# Substitutions in an antibody Fv against an Oleispira STAS domain

A leucine projects from a helix of our target, a STAS domain-containing protein from Oleispira, and both chains of the starting antibody Fv meet over it. Around it lie more hydrophobic side chains, bordered by charged ones. Nothing here is measured: the structures, and every effect on binding, come from computational prediction.

Target: MSEGHQVECGERMTIEKVESLYSQLESALLEHGKIELIADRVQQCDTASLQLIVNLLKASKQQGHSVIWIKPSQAIINVAELLGLIEPLELTQHIVR

Starting Fv: VH: EVQLLESGGGLVQPGGSLRLSCAASGFTFSSYPFSWVRQAPGKGLEWVSAIGPDGGDTYYADSVKGRFTISRDNSKNTLYLQMNSLRAEDTAVYYCAKHDSGSDYWGQGTLVTVSS VL: DIQMTQSPSSLSASVGDRVTITCRASQSGIFIQNWYQQKPGKAPKLLIYAVDYLASGVPSRFSGSGSGTDFTLTISSLQPEDFATYYCQQIYSPSPWTFGQGTKVEIK

Folding the sequences together gives this model.
Amino acid sequence: MSEGHQVECGERMTIEKVESLYSQLESALLEHGKIELIADRVQQCDTASLQLIVNLLKASKQQGHSVIWIKPSQAIINVAELLGLIEPLELTQHIVR
Amino acid sequence: EVQLLESGGGLVQPGGSLRLSCAASGFTFSSYPFSWVRQAPGKGLEWVSAIGPDGGDTYYADSVKGRFTISRDNSKNTLYLQMNSLRAEDTAVYYCAKHDSGSDYWGQGTLVTVSS
Amino acid sequence: DIQMTQSPSSLSASVGDRVTITCRASQSGIFIQNWYQQKPGKAPKLLIYAVDYLASGVPSRFSGSGSGTDFTLTISSLQPEDFATYYCQQIYSPSPWTFGQGTKVEIK
């Protein structure tokens, strides 16, 4: 049973979608303190989107809030590895080595 | 122990071709993305190309697009750079680099000289 | 594409000095910013990734900071092994990944 607020990342985490996603996440953090990112359907993501999530994670930690990934897709993992963002995105426990 | 060994460098005339190889051992090759980075003698670093773990995503610097092709053979644990239409400005030491979020490993480099 | 310009191009410092190297992007954007160290005849070594994350095995005297267009590498107390050339790098998809021109840190 989840006590966190769930936010759906959709199929595309790209620059043209990122302002809406980020605004949604900021609002949810103000209200809930814990957010679960539902990312199992993400087929495409880019540098800008992932860097904004890194920024969100840093800010949430400083405020004592929690943001976690739920079933991040392989597309997210592959791009995060290419860009060197696995640890900044807190994806370490989601990778297979 | 992670090991990356570049090979295939040498002297070639302008307009010629070379294929660089980077043989990898000591880790699960297919789990990691790689890049090629070059350094002209006495100059700074220049990123050339990158490839995702499964070989599906490739990226190129503008200076090499259309002339260079990055590829990998995960069954042979080998990264490749096919370099065509070589120019004098392609003269450099070419490094392969394994990217592992916060823990890069680089080969020793192989020298490519493009000269008439 | 975003160009990264480092300042200074070279500097002289003594062991124990605090050293600051800056890297400026030609335009603002959302990109990943890294720092590398390279000693003569050696391959580069990652120091800082994603602006301020310390790479594995790198001493804590190294730190990164910055946002927008301005990024900084700081060495809090320079050690003999830190005399090297330092490169900043930006990664922006789908554009090319770019290194700055380098900053050489020499013994005064």

Numbering runs sequentially along each chain, not by an antibody scheme, and that leucine is target L82. Each mutant is built on the template, the best design so far.

## Heavy-chain S31Y/Y32Q/P53T with light-chain S93T

Heavy-chain S31 hydrogen-bonds through its backbone to target R97, Y32 rests against that arginine, and P53 grazes target N78 and E81. Light-chain S93 brushes target T47. In the prediction, these substitutions leave the binder about as sticky as before.

The new threonines hydrogen-bond to target N78 and T47, but the hold on R97 largely disappears, including a salt bridge from heavy-chain D100. Gains and losses may cancel, and the template stays.

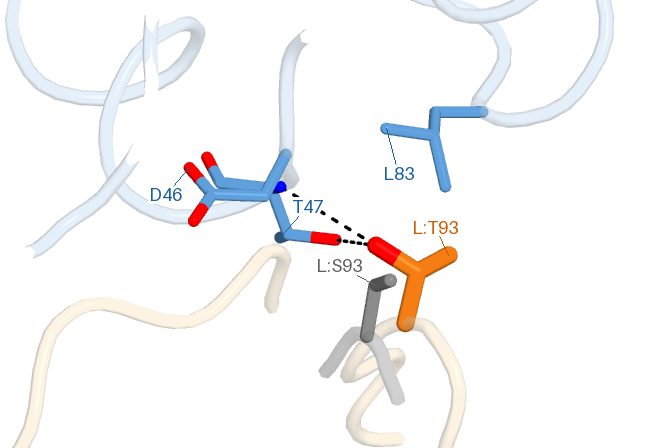
Light-chain S93T, with the old side chain gray, the new one orange, and target D46, T47 and L83 blue. The close-ups each come from a single predicted structure, whose polar contacts are dashed; some don't hold up in repeat predictions, and the text doesn't count them.

## Heavy-chain P33R

P33, in CDR-H1, lies against target E81 and L82. The substitution is predicted to be a strongly affinity-reducing change.

No reliable pose emerges, so there are no contacts to read. A long, charged arginine probably cannot fit where the compact proline sits.

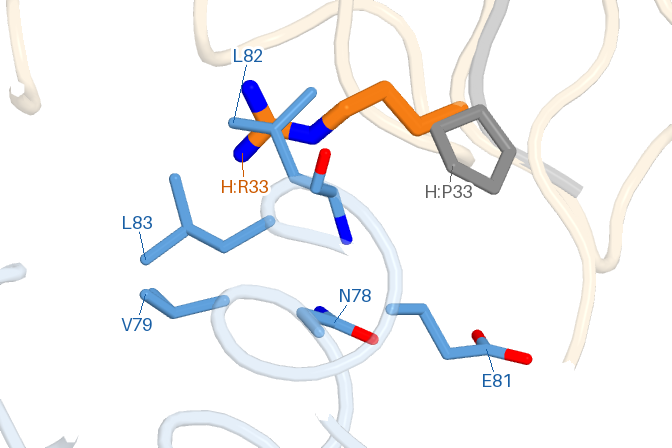
Heavy-chain P33R, laid onto the template's pose, near target E81, L82 and L83.

## Light-chain I32V/Y92D

I32, in CDR-L1, contacts target T47, L83 and L85, while Y92, in CDR-L3, only skims T47. With this pair, the modelled interaction is reinforced, and the mutant becomes the template.

V32 keeps only the contact with target L85, but D92 and the backbone of light-chain S93 now hydrogen-bond to target T47. Smaller side chains may let CDR-L3 settle against the threonine, though neither substitution is tested alone.

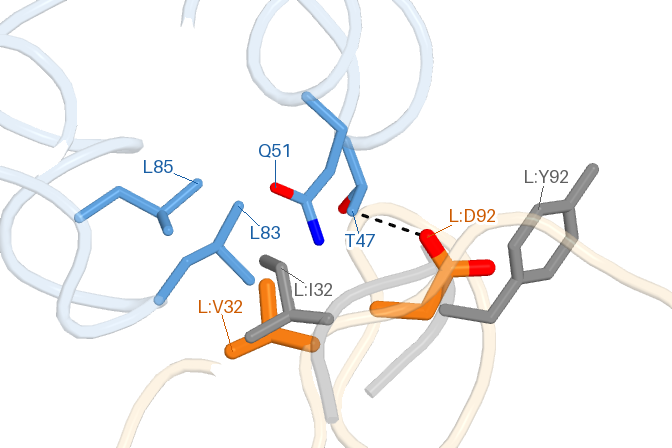
Light-chain I32V/Y92D beside target T47, Q51, L83 and L85.

## Light-chain F31L/Y49K/S93F

The F31 backbone hydrogen-bonds to target Q51. Framework Y49 bonds to target E87 and leans on P88, and S93 meets target T47 and L83. Predicted binding after these substitutions is weaker.

K49 forms a salt bridge with target E87 but gives up P88, F93 reaches target V79, and L31 loses the backbone bond. Heavy-chain contacts with target L82 and G84 also go, so the new contacts may not repay the lost packing.

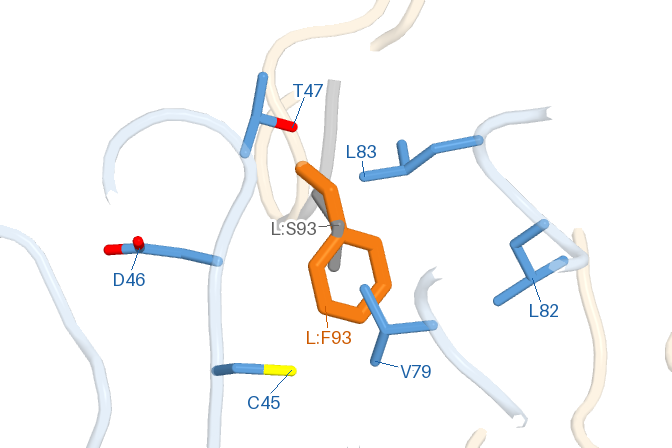
Light-chain S93F among target T47, V79, L82 and L83.

## Heavy-chain P53K

In this template P53, in CDR-H2, rests on target N78. Lysine renders the binder stickier in the model and is carried forward.

K53 lies along target E81 and forms a salt bridge with it. Since it is the only substitution, this charge pairing is the likely reason.

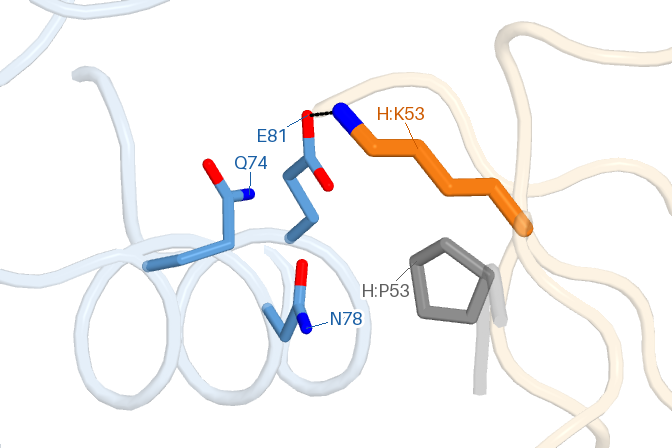
Heavy-chain P53K with target Q74, N78 and E81.

## Light-chain Y49H

Y49 hydrogen-bonds to target E87 and covers P88. Histidine here is computed to be an affinity-reducing change.

H49 still covers target P88 but bonds to the G84 backbone instead of E87. The shorter ring presumably cannot reach the glutamate, and a regained salt bridge between heavy-chain D100 and target R97 does not compensate.

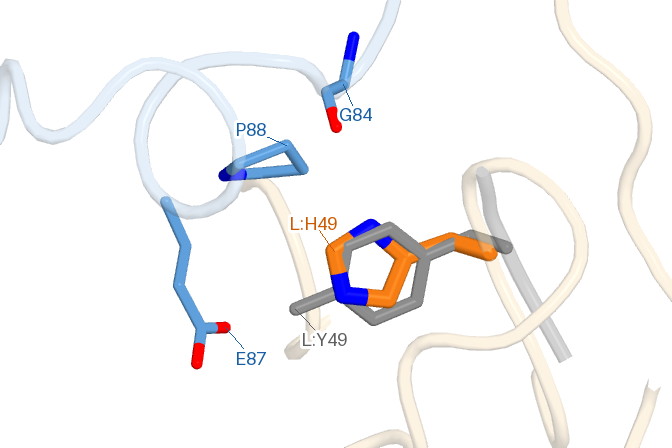
Light-chain Y49H with target G84, E87 and P88.

## Light-chain D52R/Y53T/D92N

In CDR-L2, D52 pairs with target K58, and Y53 lies across K58 and P88. D92 hydrogen-bonds to target T47. With these substitutions, the predicted interaction is severely undermined.

The Fv can no longer be placed with confidence. Arginine facing a lysine is the obvious suspect, but losing the aromatic ring or the charge at 92 could contribute.

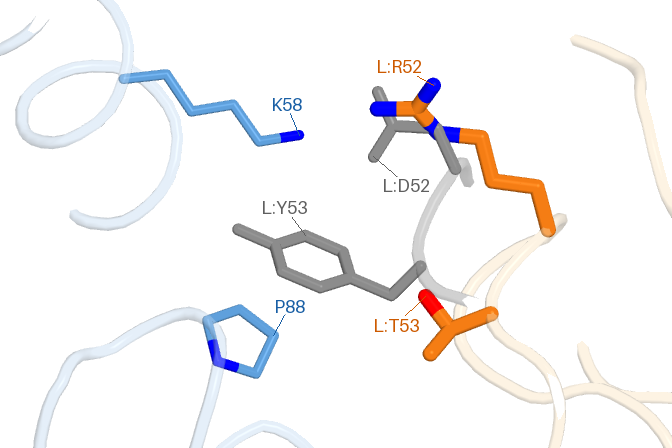
Light-chain D52R/Y53T with target K58 and P88.

## Heavy-chain S31N/S101P with light-chain V51T/Y53F

Heavy-chain S31 bonds to target R97, and S101, in CDR-H3, skims target G84 through E87. Light-chain V51 has no stable contact, while Y53 covers target K58 and P88. Binding is expected to be stronger, and this becomes the template.

Heavy-chain N31 adds packing against target R97, and P101 settles on target G84. Light-chain T51 grazes target K58, and F53 keeps the tyrosine's contacts, suggesting that the hydroxyl is dispensable. Closer packing may explain the gain, but the credit cannot be divided.

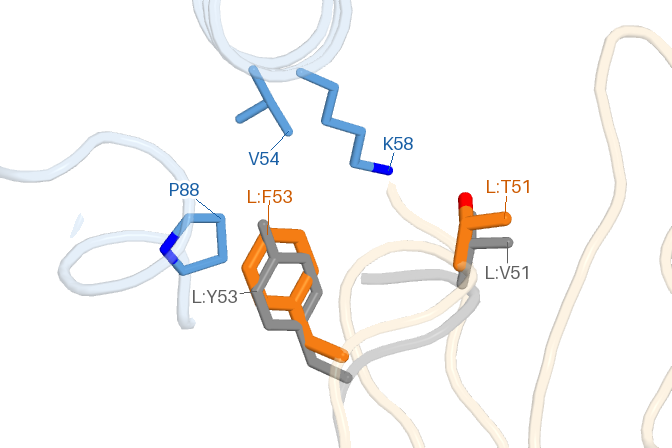
Light-chain V51T/Y53F with target V54, K58 and P88.

## Heavy-chain N31D/P101S with light-chain T51V/D92L

Heavy-chain N31 and P101 contact target R97 and G84, respectively. Light-chain T51 grazes target K58, and D92 now only brushes target T47. The substitutions make the modelled binder far less sticky.

Heavy-chain D31 retains target R97, but S101 trades G84 packing for a bond to the target's E87 backbone, and H99 loses its bond to the target's L82 backbone. A shifted CDR-H3, or leucine beside polar T47, could be responsible.

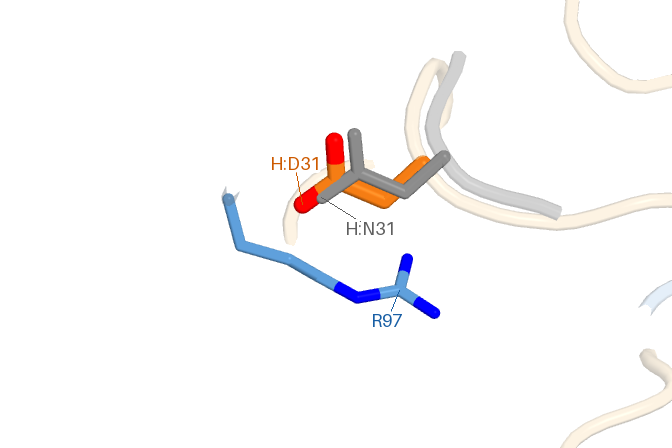
Heavy-chain N31D beside target R97.

## Heavy-chain D104S

D104, in CDR-H3, makes no lasting contact with the target. Serine is predicted to be roughly affinity-neutral and is not kept.

S104 also stays clear of the target. Light-chain S93 gains packing against target D46 and T47, to no evident benefit.

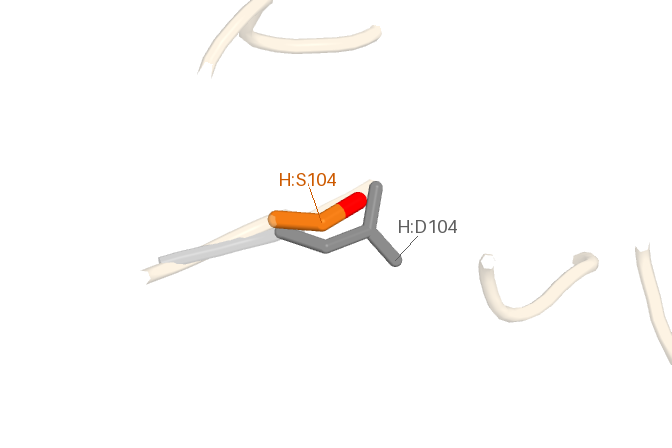
Heavy-chain D104S, with no target residue near enough to draw.

## Heavy-chain G102N

G102, in the same loop, also lacks a stable contact. The computed interaction is essentially undisturbed, so the template stands.

N102 hydrogen-bonds to target E87, a bond that may do little more than replace one to water.

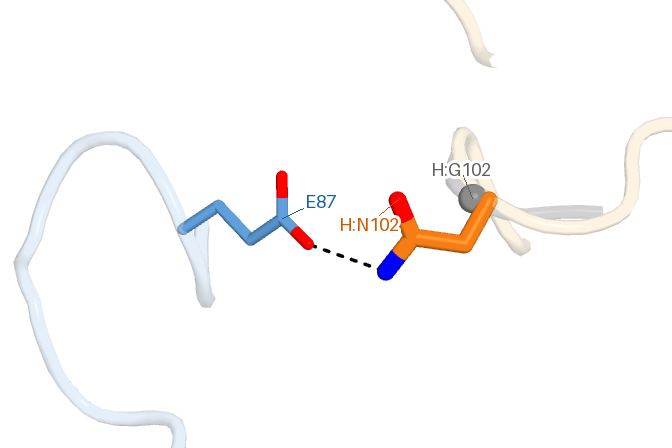
Heavy-chain G102N beside target E87.

## Heavy-chain D54N/G102N with light-chain P96D

None of the original residues, in CDR-H2, CDR-H3 and CDR-L3, consistently touches the target. Predicted binding is stronger, and all three substitutions enter the template.

Heavy-chain N102 merely grazes target E87 and the other two stay out of contact, yet light-chain P94 and W97 gain packing on target L82 and L83, respectively. G102N alone changes little, so D54N or P96D seems to be needed, perhaps through loop shape.

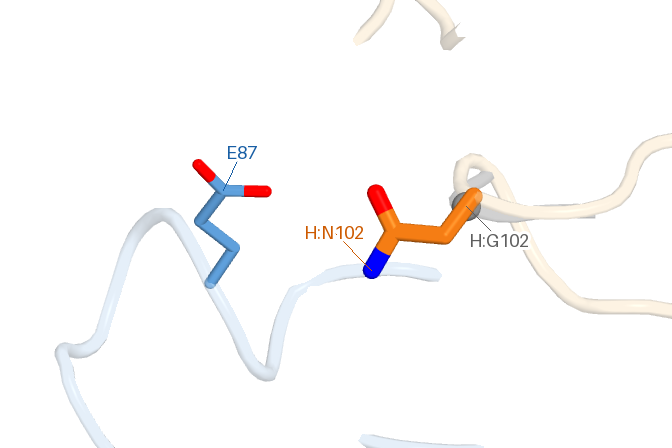
Heavy-chain G102N in this combined mutant, with target E87.

## Heavy-chain K53T with light-chain Y49N/F53I/P94M

Heavy-chain K53 pairs with target E81. Light-chain Y49 and F53 together cover target K58, E87 and P88, and P94 touches target L82. The model makes this mutant less sticky.

The E81 salt bridge disappears, light-chain N49 makes only glancing contacts, and I53 loses target K58. These losses probably outweigh the added reach of M94 to target L83.

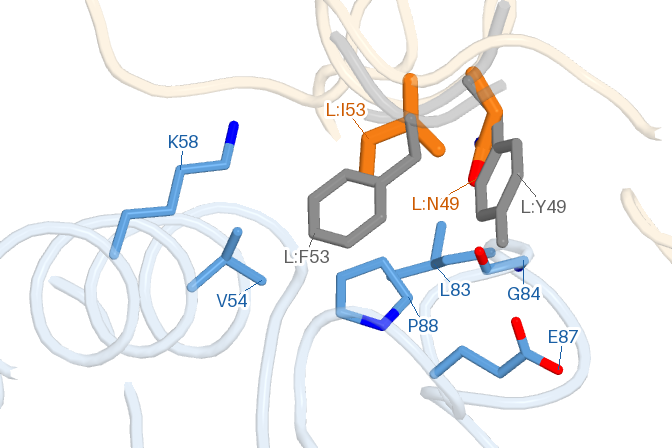
Light-chain Y49N/F53I near target K58, G84, E87 and P88.

## Heavy-chain Y59K with light-chain V32I/D92Y

Heavy-chain Y59 rests on target L82, light-chain V32 rests on target L85, and D92 brushes target T47. Together the substitutions are predicted to reduce affinity.

Heavy-chain K59 still touches target L82 and light-chain I32 regains target T47 and L83, but light-chain P94 and W97 both leave L82. Reversing the earlier light-chain pair may be costly, although Y59K could share the blame.

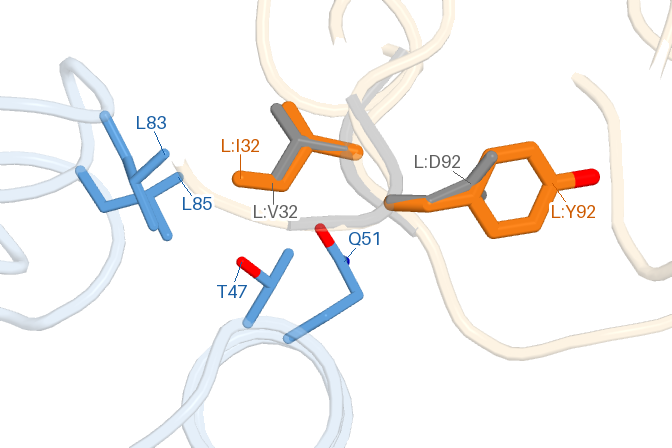
Light-chain V32I/D92Y beside target T47, Q51, L83 and L85.

## Heavy-chain N31A with light-chain F31Y/F53S/D92E

Heavy-chain N31 holds target R97. Light-chain F53 covers target K58 and P88, while F31 and D92 skim target Q51 and T47. The modelled interaction is undermined.

Light-chain Y31 and E92 remain marginal, whereas S53 scarcely reaches its partners and heavy-chain A31 loses target R97. The two shortened side chains are the likelier cause.

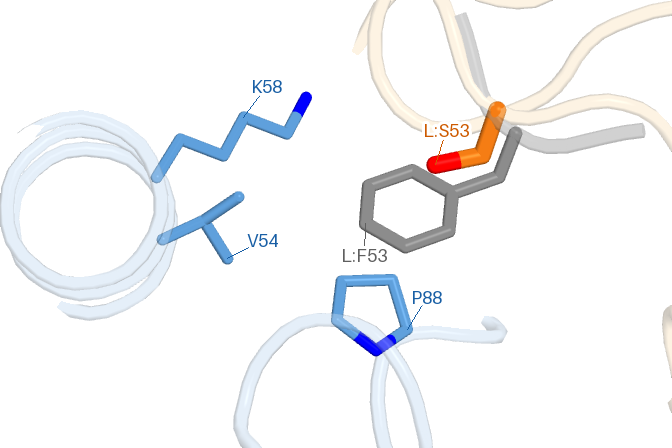
Light-chain F53S with target V54, K58 and P88.

## Light-chain P94A

P94, in CDR-L3, sits against target L82. Predicted binding after the substitution is about the same, and the template keeps its proline.

A94 only grazes target T47 and L82, while heavy-chain N102 gains a bond to target E87. The proline's contact seems either minor or readily offset.

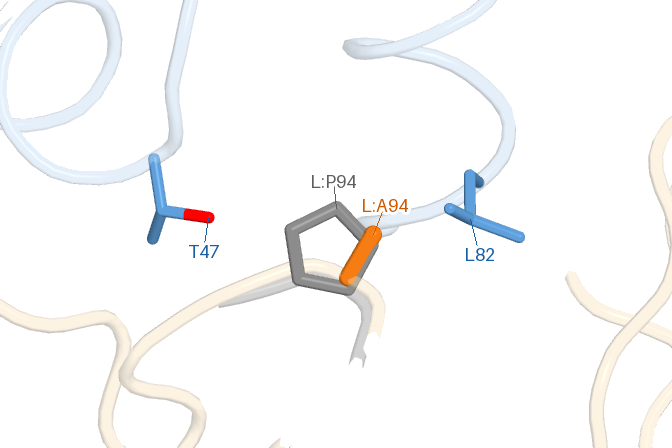
Light-chain P94A with target T47 and L82.

## The resulting Fv and what the target favors

The best design carries heavy-chain S31N/P53K/D54N/S101P/G102N and light-chain I32V/V51T/Y53F/Y92D/P96D. It is predicted to bind far better than the starting Fv, with a confidently modelled interface.

Final Fv: VH: EVQLLESGGGLVQPGGSLRLSCAASGFTFSNYPFSWVRQAPGKGLEWVSAIGKNGGDTYYADSVKGRFTISRDNSKNTLYLQMNSLRAEDTAVYYCAKHDPNSDYWGQGTLVTVSS VL: DIQMTQSPSSLSASVGDRVTITCRASQSGIFVQNWYQQKPGKAPKLLIYATDFLASGVPSRFSGSGSGTDFTLTISSLQPEDFATYYCQQIDSPSDWTFGQGTKVEIK

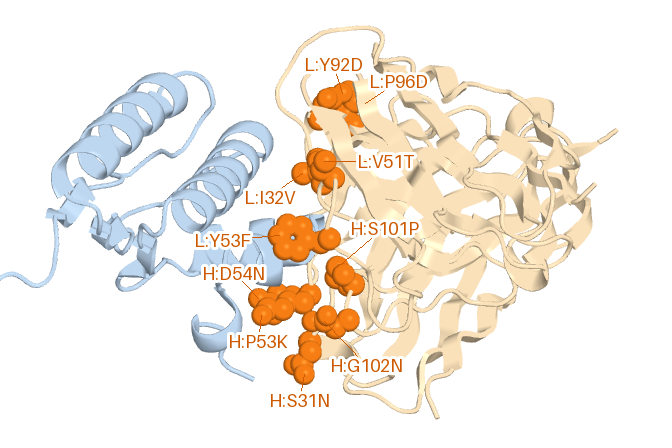
The final complex, with the target pale blue, the binder pale orange and side chains that differ from the start as orange spheres.

The predictions favor close, mostly nonpolar cover over target L82 through L85, supplied by heavy-chain P33, Y59, H99 and P101 and light-chain V32 and W97. Light-chain I30 extends that cover to target A48, Q51 and L52.

Around this patch they favor complementary charges: heavy-chain K53 against target E81, the one gain traced to a single substitution, and light-chain D52 against target K58. They also favor tyrosine at light-chain 49, spanning target E87 and P88. On the less direct evidence of combined substitutions, they prefer an aromatic ring at light-chain 53, aspartate at light-chain 92 near target T47, and asparagine at heavy-chain 31 against target R97.

They argue against arginine at heavy-chain 33, smaller side chains at light-chain 49 and 53, and probably a positive charge facing target K58. An added hydrogen bond at the rim is not by itself enough to improve predicted binding.